# Editing a nanobody against a Spongiibacter cytochrome c5

The target is a cytochrome c5 family protein from Spongiibacter.

Target sequence: MKIWPIPVGVMLLWCAPFVGAETGKSGEEVYQAICQACHASGVGNAPVMGDPVAWSSRAEAGMEALYDHAINGLSDKGVMPPMGMCMQCSEEEVKAAVDYILEQSR

Starting nanobody binder, numbered sequentially: QVQLVESGGGLVQPRGSLRLSCAASGFTIPPVFMSWYRQAPGKEREMVSTILVVTGLANYSDSVKGRFTISRDNAKNTVYLHMNSLKPEDTAVYYCNALALGLNPWGQGTQVTVSS

Co-folded model of the target and the binder:
């Protein structure tokens, strides 16, 4: 009679790598897929990626403000739709695109 | 002064088709984006589709992708939503929205009802 031990705890160590696989787009991928439609040329008074003056002035309000504008949209000084038109992006993917644009605009 | 007027709603059988229109007027600077939203009874308004007016680049919610097509006629300042393969779940008031510099007007909505 040998019924020892089914180590039931071993499977619980696999809790991390599964998350986010379906939405694992990088900020660059999100940018190339949709954000560049406005941020490459300035459509709708969008600040152009690579323009350090435009982006530094907007970044002065803080990163949370930039993320909020990208997620919720704005129309006062420029025209930014909610989620940048990306209806299939997560908020994290949109934030990653914001980070990518800022990295490219220093 | 700015107006968005939706039309083309109605009652349709499942798997039927409708074309909604949104005529824009009164804009001094053209809208940058035009979008369709819908609101089913007891639910929050949700974006269905949007189009970047200058280029025609469009996007869709997953619930309508492959069934609905947004298009534009810039000469008429009109955006269309071509709805195919309609389902009872598509029953809602459909609203047109424009996003322009300093303006975010809405239309009054048009009812679409898909019988079950």
């Amino acid at each position: 009679m040998k019924i020892w031990p089914i180590p039931v705890g071993v499977m619980l160590l696999w809790c991390a790598p599964f998350v986010g696989a379906e939405t694992g787009k990088s900020g660059e991928e999100v940018y190339q897929a949709i954000c560049q439609a406005c941020h490459a040329s300035g459509v709708g008074n969008a600040p152009v990626m690579g323009d350090p003056v435009a982006w530094s002035s907007r970044a002065e309000a803080g990163m949370e403000a930039l993320y909020d504008h990208a997620i919720n949209g704005l129309s006062d000084k420029g025209v930014m739709p909610p989620m940048g038109m990306c209806m299939q992006c997560s908020e994290e993917e949109v934030k990653a695109a914001v980070d990518y644009i800022l990295e490219q605009s220093r | 002064q700015v107006q968005l007027v939706e039309s083309g709603g109605g009652l349709v059988q499942p798997r039927g088709s409708l074309r909604l229109s949104c005529a824009a007027s009164g804009f001094t600077i053209p809208p940058v984006f035009m979008s369709w939203y819908r609101q089913a009874p007891g639910k929050e308004r949700e974006m269905v589709s949007t189009i970047l007016v200058v280029t025609g680049l469009a996007n869709y919610s997953d619930s309508v992708k492959g069934r609905f097509t947004i298009s534009r006629d810039n000469a008429k300042n009109t955006v269309y939503l071509h709805m195919n393969s309609l389902k009872p779940e598509d029953t809602a008031v459909y609203y047109c929205n424009a996003l322009a510099l300093g303006l975010n007007p809405w239309g009054q909505g048009t009812q679409v009802t898909v019988s079950s």

All structures and outcomes here are computed predictions, with no experiments behind them.

## 1. p.Asn59His + p.Leu99Lys

Q: Is the p.Asn59His + p.Leu99Lys nanobody a weaker or stronger partner for the target?

A: Weaker, by prediction. In the parent sequence, CDR2's Asn59 hydrogen-bonds to target Gln88 and the Met85 backbone, while CDR3's Leu99 rests against target Ser75, Val79 and Pro81. The variant cannot be placed reliably. Charge beside that nonpolar patch may be costly, but either edit could be responsible.

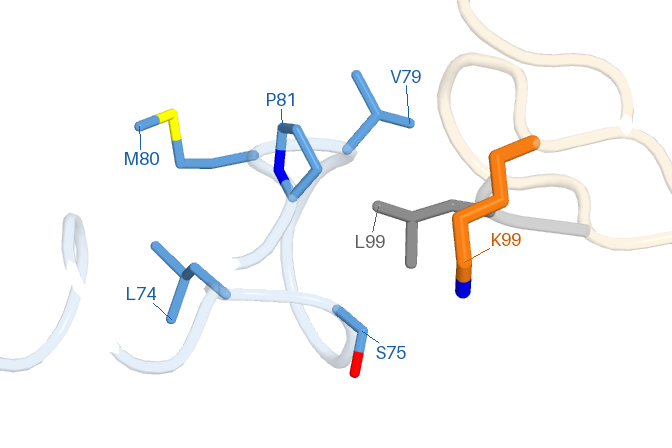
The binder's p.Leu99Lys edit near target Ser75, Val79 and Pro81, with the old side chain gray, the new one orange and target residues blue. Each close-up shows one of several predicted models, with close polar atoms joined by dashes; the text counts only contacts that most of the models share.

## 2. p.Phe33Tyr

Q: Will p.Phe33Tyr let the binder engage the target more strongly?

A: No, less strongly, the prediction says. Phe33, in CDR1, nestles against target Val79, Pro81 and Met85. Tyrosine leaves the binding pose uncertain, perhaps because this greasy site has little room for a hydroxyl.

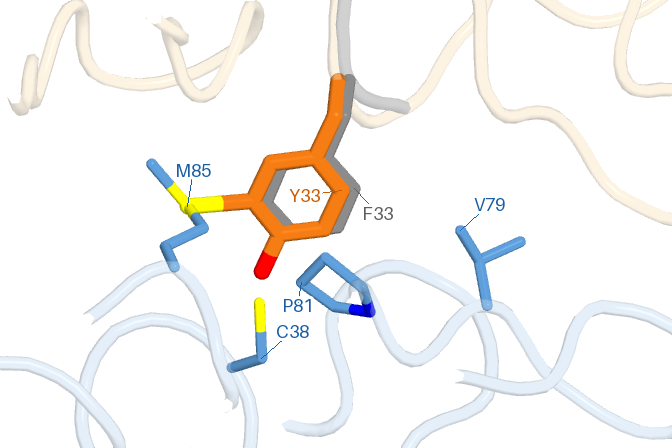
The p.Phe33Tyr edit beside target Val79, Pro81 and Met85.

## 3. p.Phe33Met

Q: Is p.Phe33Met harmful or helpful?

A: Harmful to predicted binding. Methionine is nonpolar too, yet no dependable pose emerges. Together with the tyrosine result, this suggests the patch prefers a flat, unsubstituted ring, so Phe33 stays.

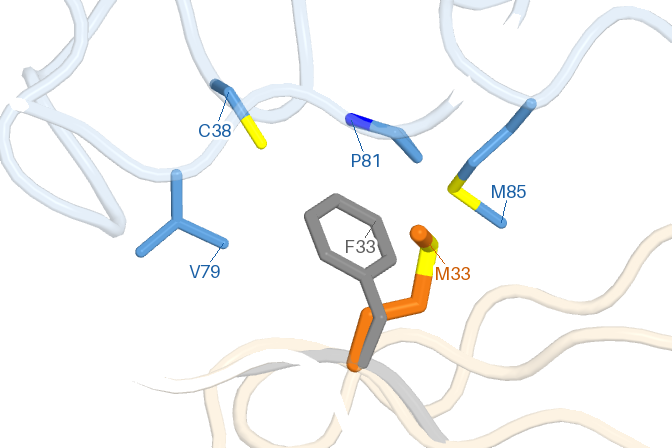
The p.Phe33Met edit, overlaid on the parent's pose, near target Val79, Pro81 and Met85.

## 4. p.Asn59Gln

Q: Does p.Asn59Gln give the target a stronger partner than the parent sequence?

A: Yes, a stronger predicted partner. Asparagine's hydrogen bonds to target Met85 and Gln88 give way to packing against target Ile34, Met85 and Met87. One extra methylene probably helps the side chain reach these nonpolar neighbors. Gln59 joins the parent sequence.

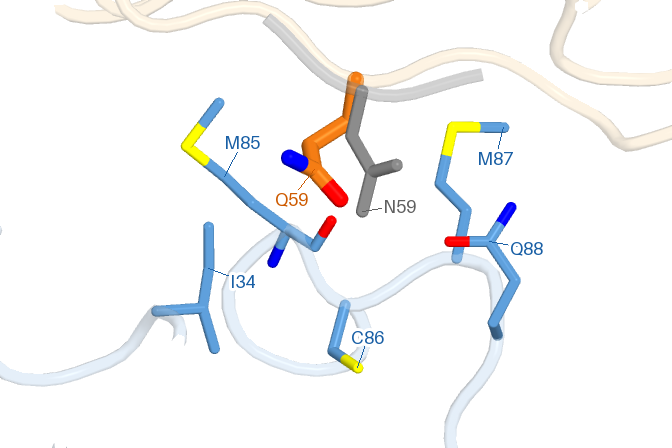
The p.Asn59Gln edit among target Ile34, Met85, Met87 and Gln88.

## 5. p.Gln59Tyr

Q: Does p.Gln59Tyr sacrifice binding strength?

A: Yes, predicted strength falls sharply. Glutamine fits against target Ile34, Met85 and Met87, whereas tyrosine yields no trustworthy pose. A rigid ring may be too bulky here, so Gln59 remains.

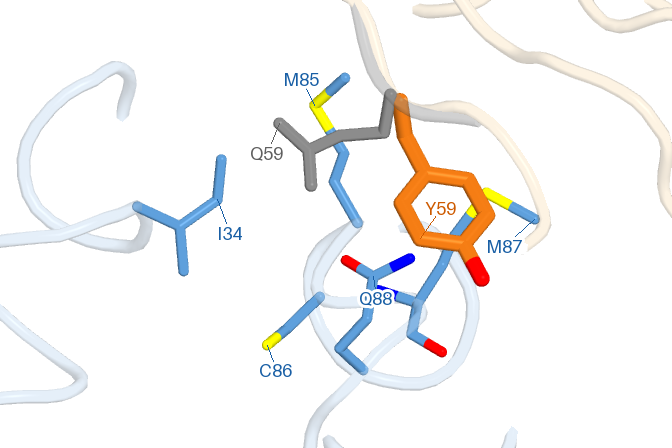
The p.Gln59Tyr edit, overlaid on the parent's pose, near target Ile34, Met85 and Met87.

## 6. p.Val32Tyr

Q: Is the p.Val32Tyr variant a weaker or stronger partner?

A: Stronger, as modelled. At this CDR1 position, tyrosine keeps valine's contacts with target Gly44 and Val79 and adds a hydrogen bond to target Asn45, which may contribute to the gain. Tyr32 is carried forward.

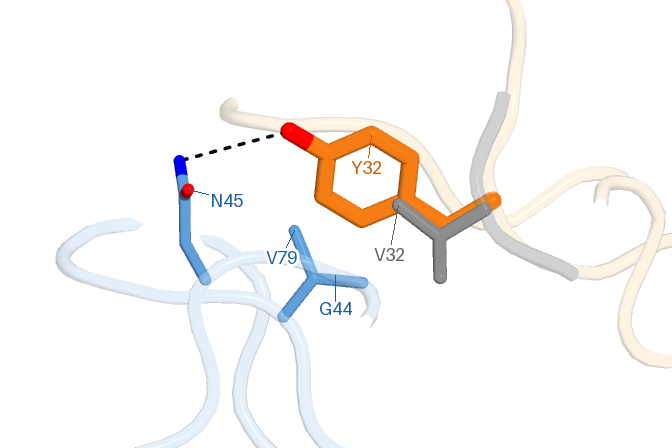
The p.Val32Tyr edit beside target Gly44, Asn45 and Val79.

## 7. p.Ile51Tyr

Q: Will p.Ile51Tyr let the binder engage the target more strongly?

A: No, about as strongly in the model. Either side chain at this CDR2 position only grazes target Met85. Binder Leu57 gains contact with that methionine, to no evident benefit, and Ile51 stays.

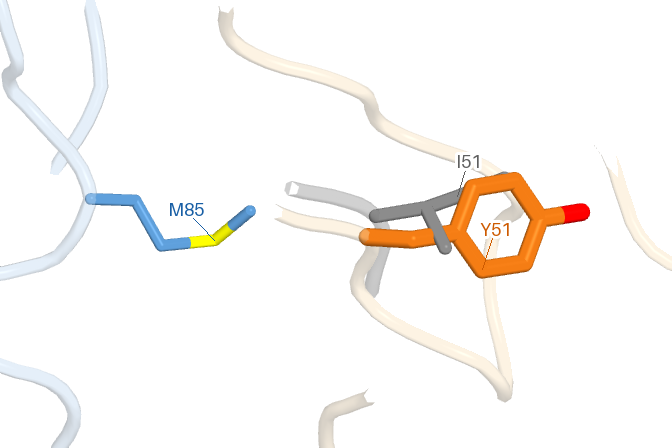
The p.Ile51Tyr edit near target Met85.

## 8. p.Thr50Lys

Q: Is p.Thr50Lys harmful or helpful?

A: Very harmful to predicted binding. Thr50, in CDR2, lies against target Met85, and with lysine the complex has no convincing arrangement. A long, charged side chain probably suits this nonpolar spot poorly.

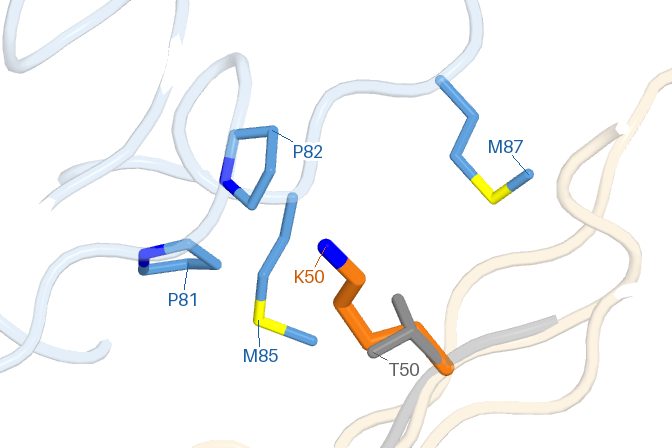
The p.Thr50Lys edit, overlaid on the parent's pose, near target Pro81, Met85 and Met87.

## 9. p.Thr50Ile

Q: Does p.Thr50Ile give the target a stronger partner than the parent sequence?

A: Yes, a stronger one is predicted. Isoleucine keeps the contact with target Met85 and reaches target Pro81, while binder Leu99 picks up target Met80. Branched like threonine but fully nonpolar, it seems to fill the space better. Ile50 is adopted.

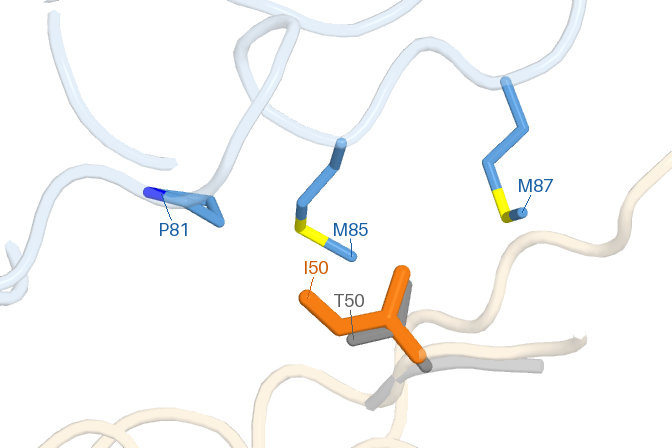
The p.Thr50Ile edit beside target Pro81, Met85 and Met87.

## 10. p.Leu57Val + p.Leu99Pro

Q: Does p.Leu57Val + p.Leu99Pro sacrifice binding strength?

A: Yes, predicted strength drops. CDR2's Leu57 presses on target Ile34 and Met85, which valine only skims. Leu99 covers target Val79, Met80 and Pro81, whereas proline just brushes Ser75 and Val79.

Binder Phe33 trades target Met85 for Met80, and binder Leu52 and Leu101 gain target Ala37 and Lys77, respectively. Shorter side chains plausibly loosen the fit, though the edits' effects cannot be separated. Both leucines stay.

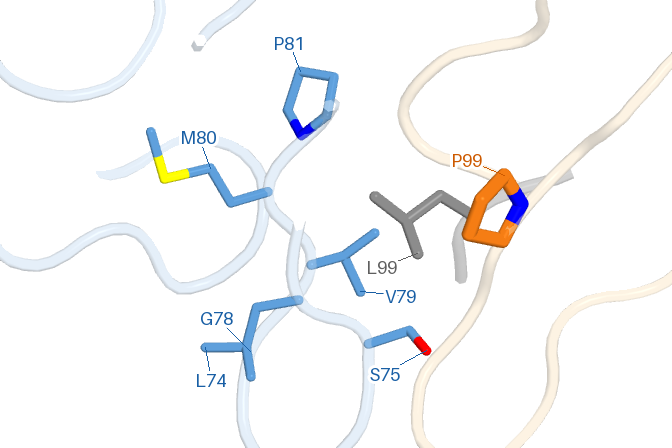
The p.Leu99Pro edit near target Ser75, Val79, Met80 and Pro81.

## 11. p.Tyr32Arg

Q: Is the p.Tyr32Arg variant a weaker or stronger partner?

A: Neither, according to the prediction. In the current parent, Tyr32 touches target Gly44 and Val79 but no longer shows its Asn45 bond. Arginine keeps both contacts and hydrogen-bonds to the Gly44 backbone. However, binder Leu52 loses target Cys38 and Val43, and binder Leu99 loses target Met80, possibly cancelling any benefit. Tyr32 stays.

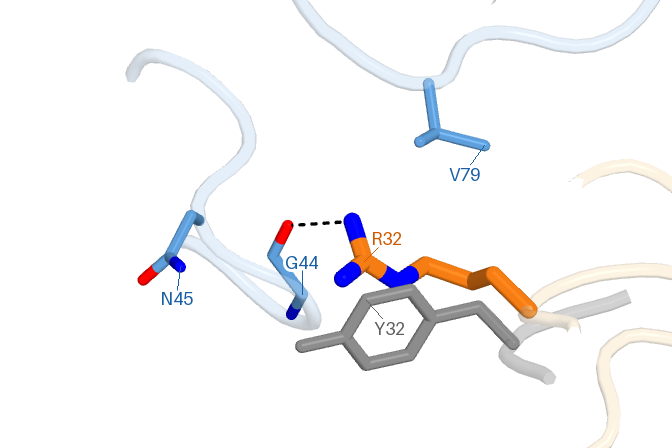
The p.Tyr32Arg edit beside target Gly44, Asn45 and Val79.

## 12. p.Ile50Phe

Q: Will p.Ile50Phe let the binder engage the target more strongly?

A: No, far less strongly, as computed. Phenylalanine adds target Pro82 to isoleucine's Pro81 and Met85 contacts, but binder Leu52 and Leu99 lose target Val43 and Met80, respectively. The site appears to want moderate, nonpolar bulk, so Ile50 remains.

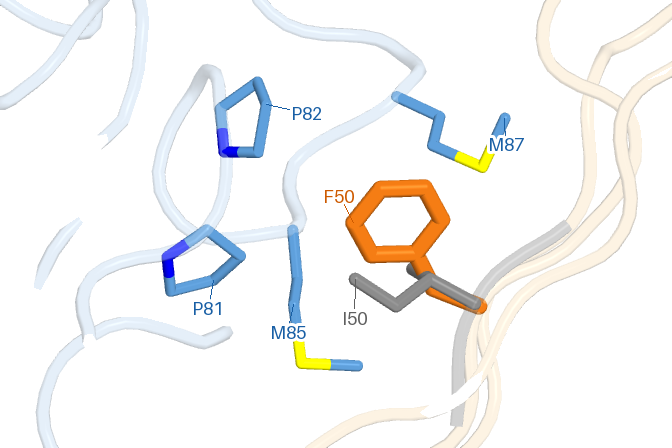
The p.Ile50Phe edit beside target Pro81, Pro82 and Met85.

## 13. p.Tyr32Val + p.Gly102Arg

Q: Is p.Tyr32Val + p.Gly102Arg harmful or helpful?

A: Helpful to predicted binding. The restored Val32 still touches target Gly44 and Val79. In CDR3, Gly102 has only glancing contact with target Asp76 and Lys77. Arginine lies against Asp76, hydrogen-bonds to its backbone and makes a backbone-to-backbone bond with target Ser75.

Binder Leu101 gains target Lys77, while binder Leu52 and Leu99 lose target Val43 and Met80. The new hydrogen bonds may steady CDR3, but neither edit can be credited alone. Both enter the parent sequence.

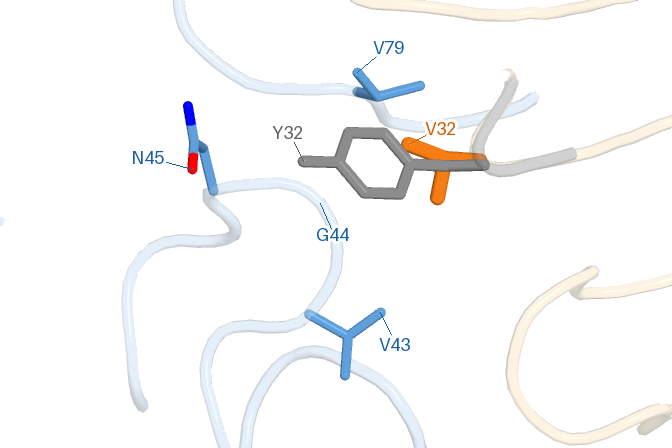
The p.Tyr32Val edit near target Gly44, Asn45 and Val79.

## 14. p.Leu57Gln

Q: Does p.Leu57Gln give the target a stronger partner than the parent sequence?

A: No, a much weaker one is predicted. Leucine's packing on target Ile34 and Met85 dwindles to faint contact with those residues and target Ala33 and Ala37. Binder Arg102 also loses its bond to the target's Asp76 backbone. A polar amide probably serves this hydrophobic surface poorly, and Leu57 stays.

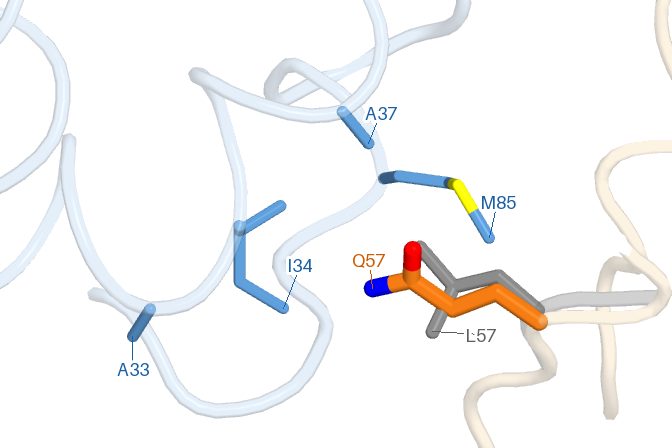
The p.Leu57Gln edit near target Ala33, Ile34, Ala37 and Met85.

## 15. p.Leu52Phe

Q: Does p.Leu52Phe sacrifice binding strength?

A: Yes, modelled strength declines. In CDR2, phenylalanine retains leucine's contacts with target Cys38 and Met85 and adds target Val43. But binder Val32 loses target Gly44, binder Ile50 loses target Pro81, and binder Arg102 loses its bond to the target's Asp76 backbone. The larger ring may nudge the partners out of alignment. Leu52 stays.

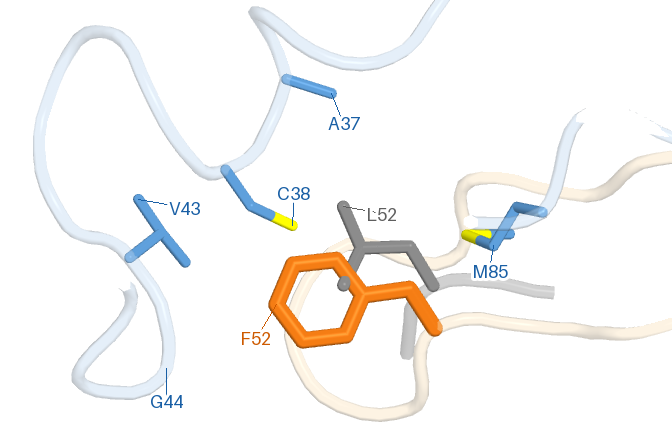
The p.Leu52Phe edit beside target Cys38, Val43 and Met85.

## 16. p.Thr55Ile + p.Ala58Thr

Q: Is the p.Thr55Ile + p.Ala58Thr variant a weaker or stronger partner?

A: Neither, the model suggests. These CDR2 positions make no consistent contact with the target before or after editing, which likely explains the indifference. The parent sequence is unchanged.

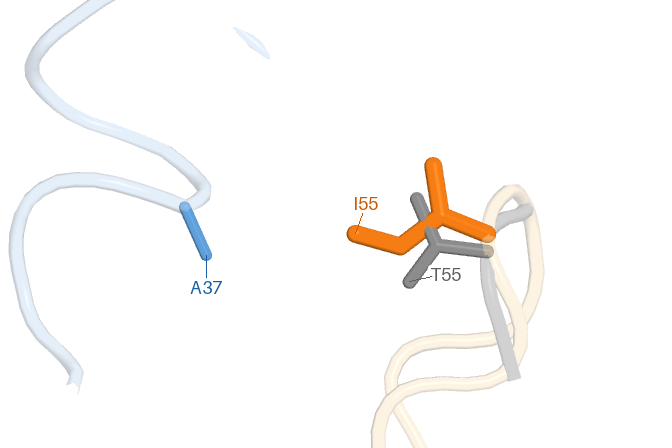
The p.Thr55Ile edit with target Ala37.

## What the predictions favor

The best design is variant 13, whose net changes are p.Thr50Ile + p.Asn59Gln + p.Gly102Arg. It has a confidently modelled interface and far better predicted binding than the starting nanobody.

Final sequence: QVQLVESGGGLVQPRGSLRLSCAASGFTIPPVFMSWYRQAPGKEREMVSIILVVTGLAQYSDSVKGRFTISRDNAKNTVYLHMNSLKPEDTAVYYCNALALRLNPWGQGTQVTVSS

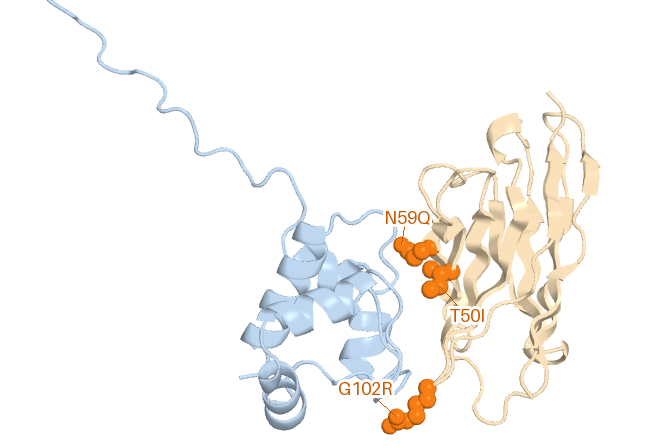
The final complex, with the target pale blue, the binder pale orange and side chains that differ from the start as orange spheres.

The predictions favor closely fitted, mostly nonpolar side chains around target Val79, Pro81 and Met85. Binder Phe33 touches all three, Ile50 covers Pro81 and Met85, and Leu99 covers Val79 and Pro81. Binder Leu52, Leu57 and the flexible Gln59 also surround target Met85, extending to target Cys38, Ile34 and Met87.

Around this core, binder Leu101 lies along target Lys77 to Val79, and Arg102, introduced alongside another edit, bonds to the backbone of target Ser75 and Asp76. In the binder's framework, Met47 meets target Pro82 and Met87, and the Tyr60 backbone bonds to target Gln88. Binder position 32 accommodates valine, tyrosine or arginine, while the edits tried at 51, 55 and 58 make little difference.

On the binder, the predictions argue against tyrosine or methionine at 33, lysine or phenylalanine at 50, phenylalanine at 52, glutamine at 57 and tyrosine at 59. Replacing Leu99 also looks risky, though it is tested only in paired edits. Above all, they favor nonpolar contact of the right size, since an oversized ring can gain a contact locally and cost others across the interface.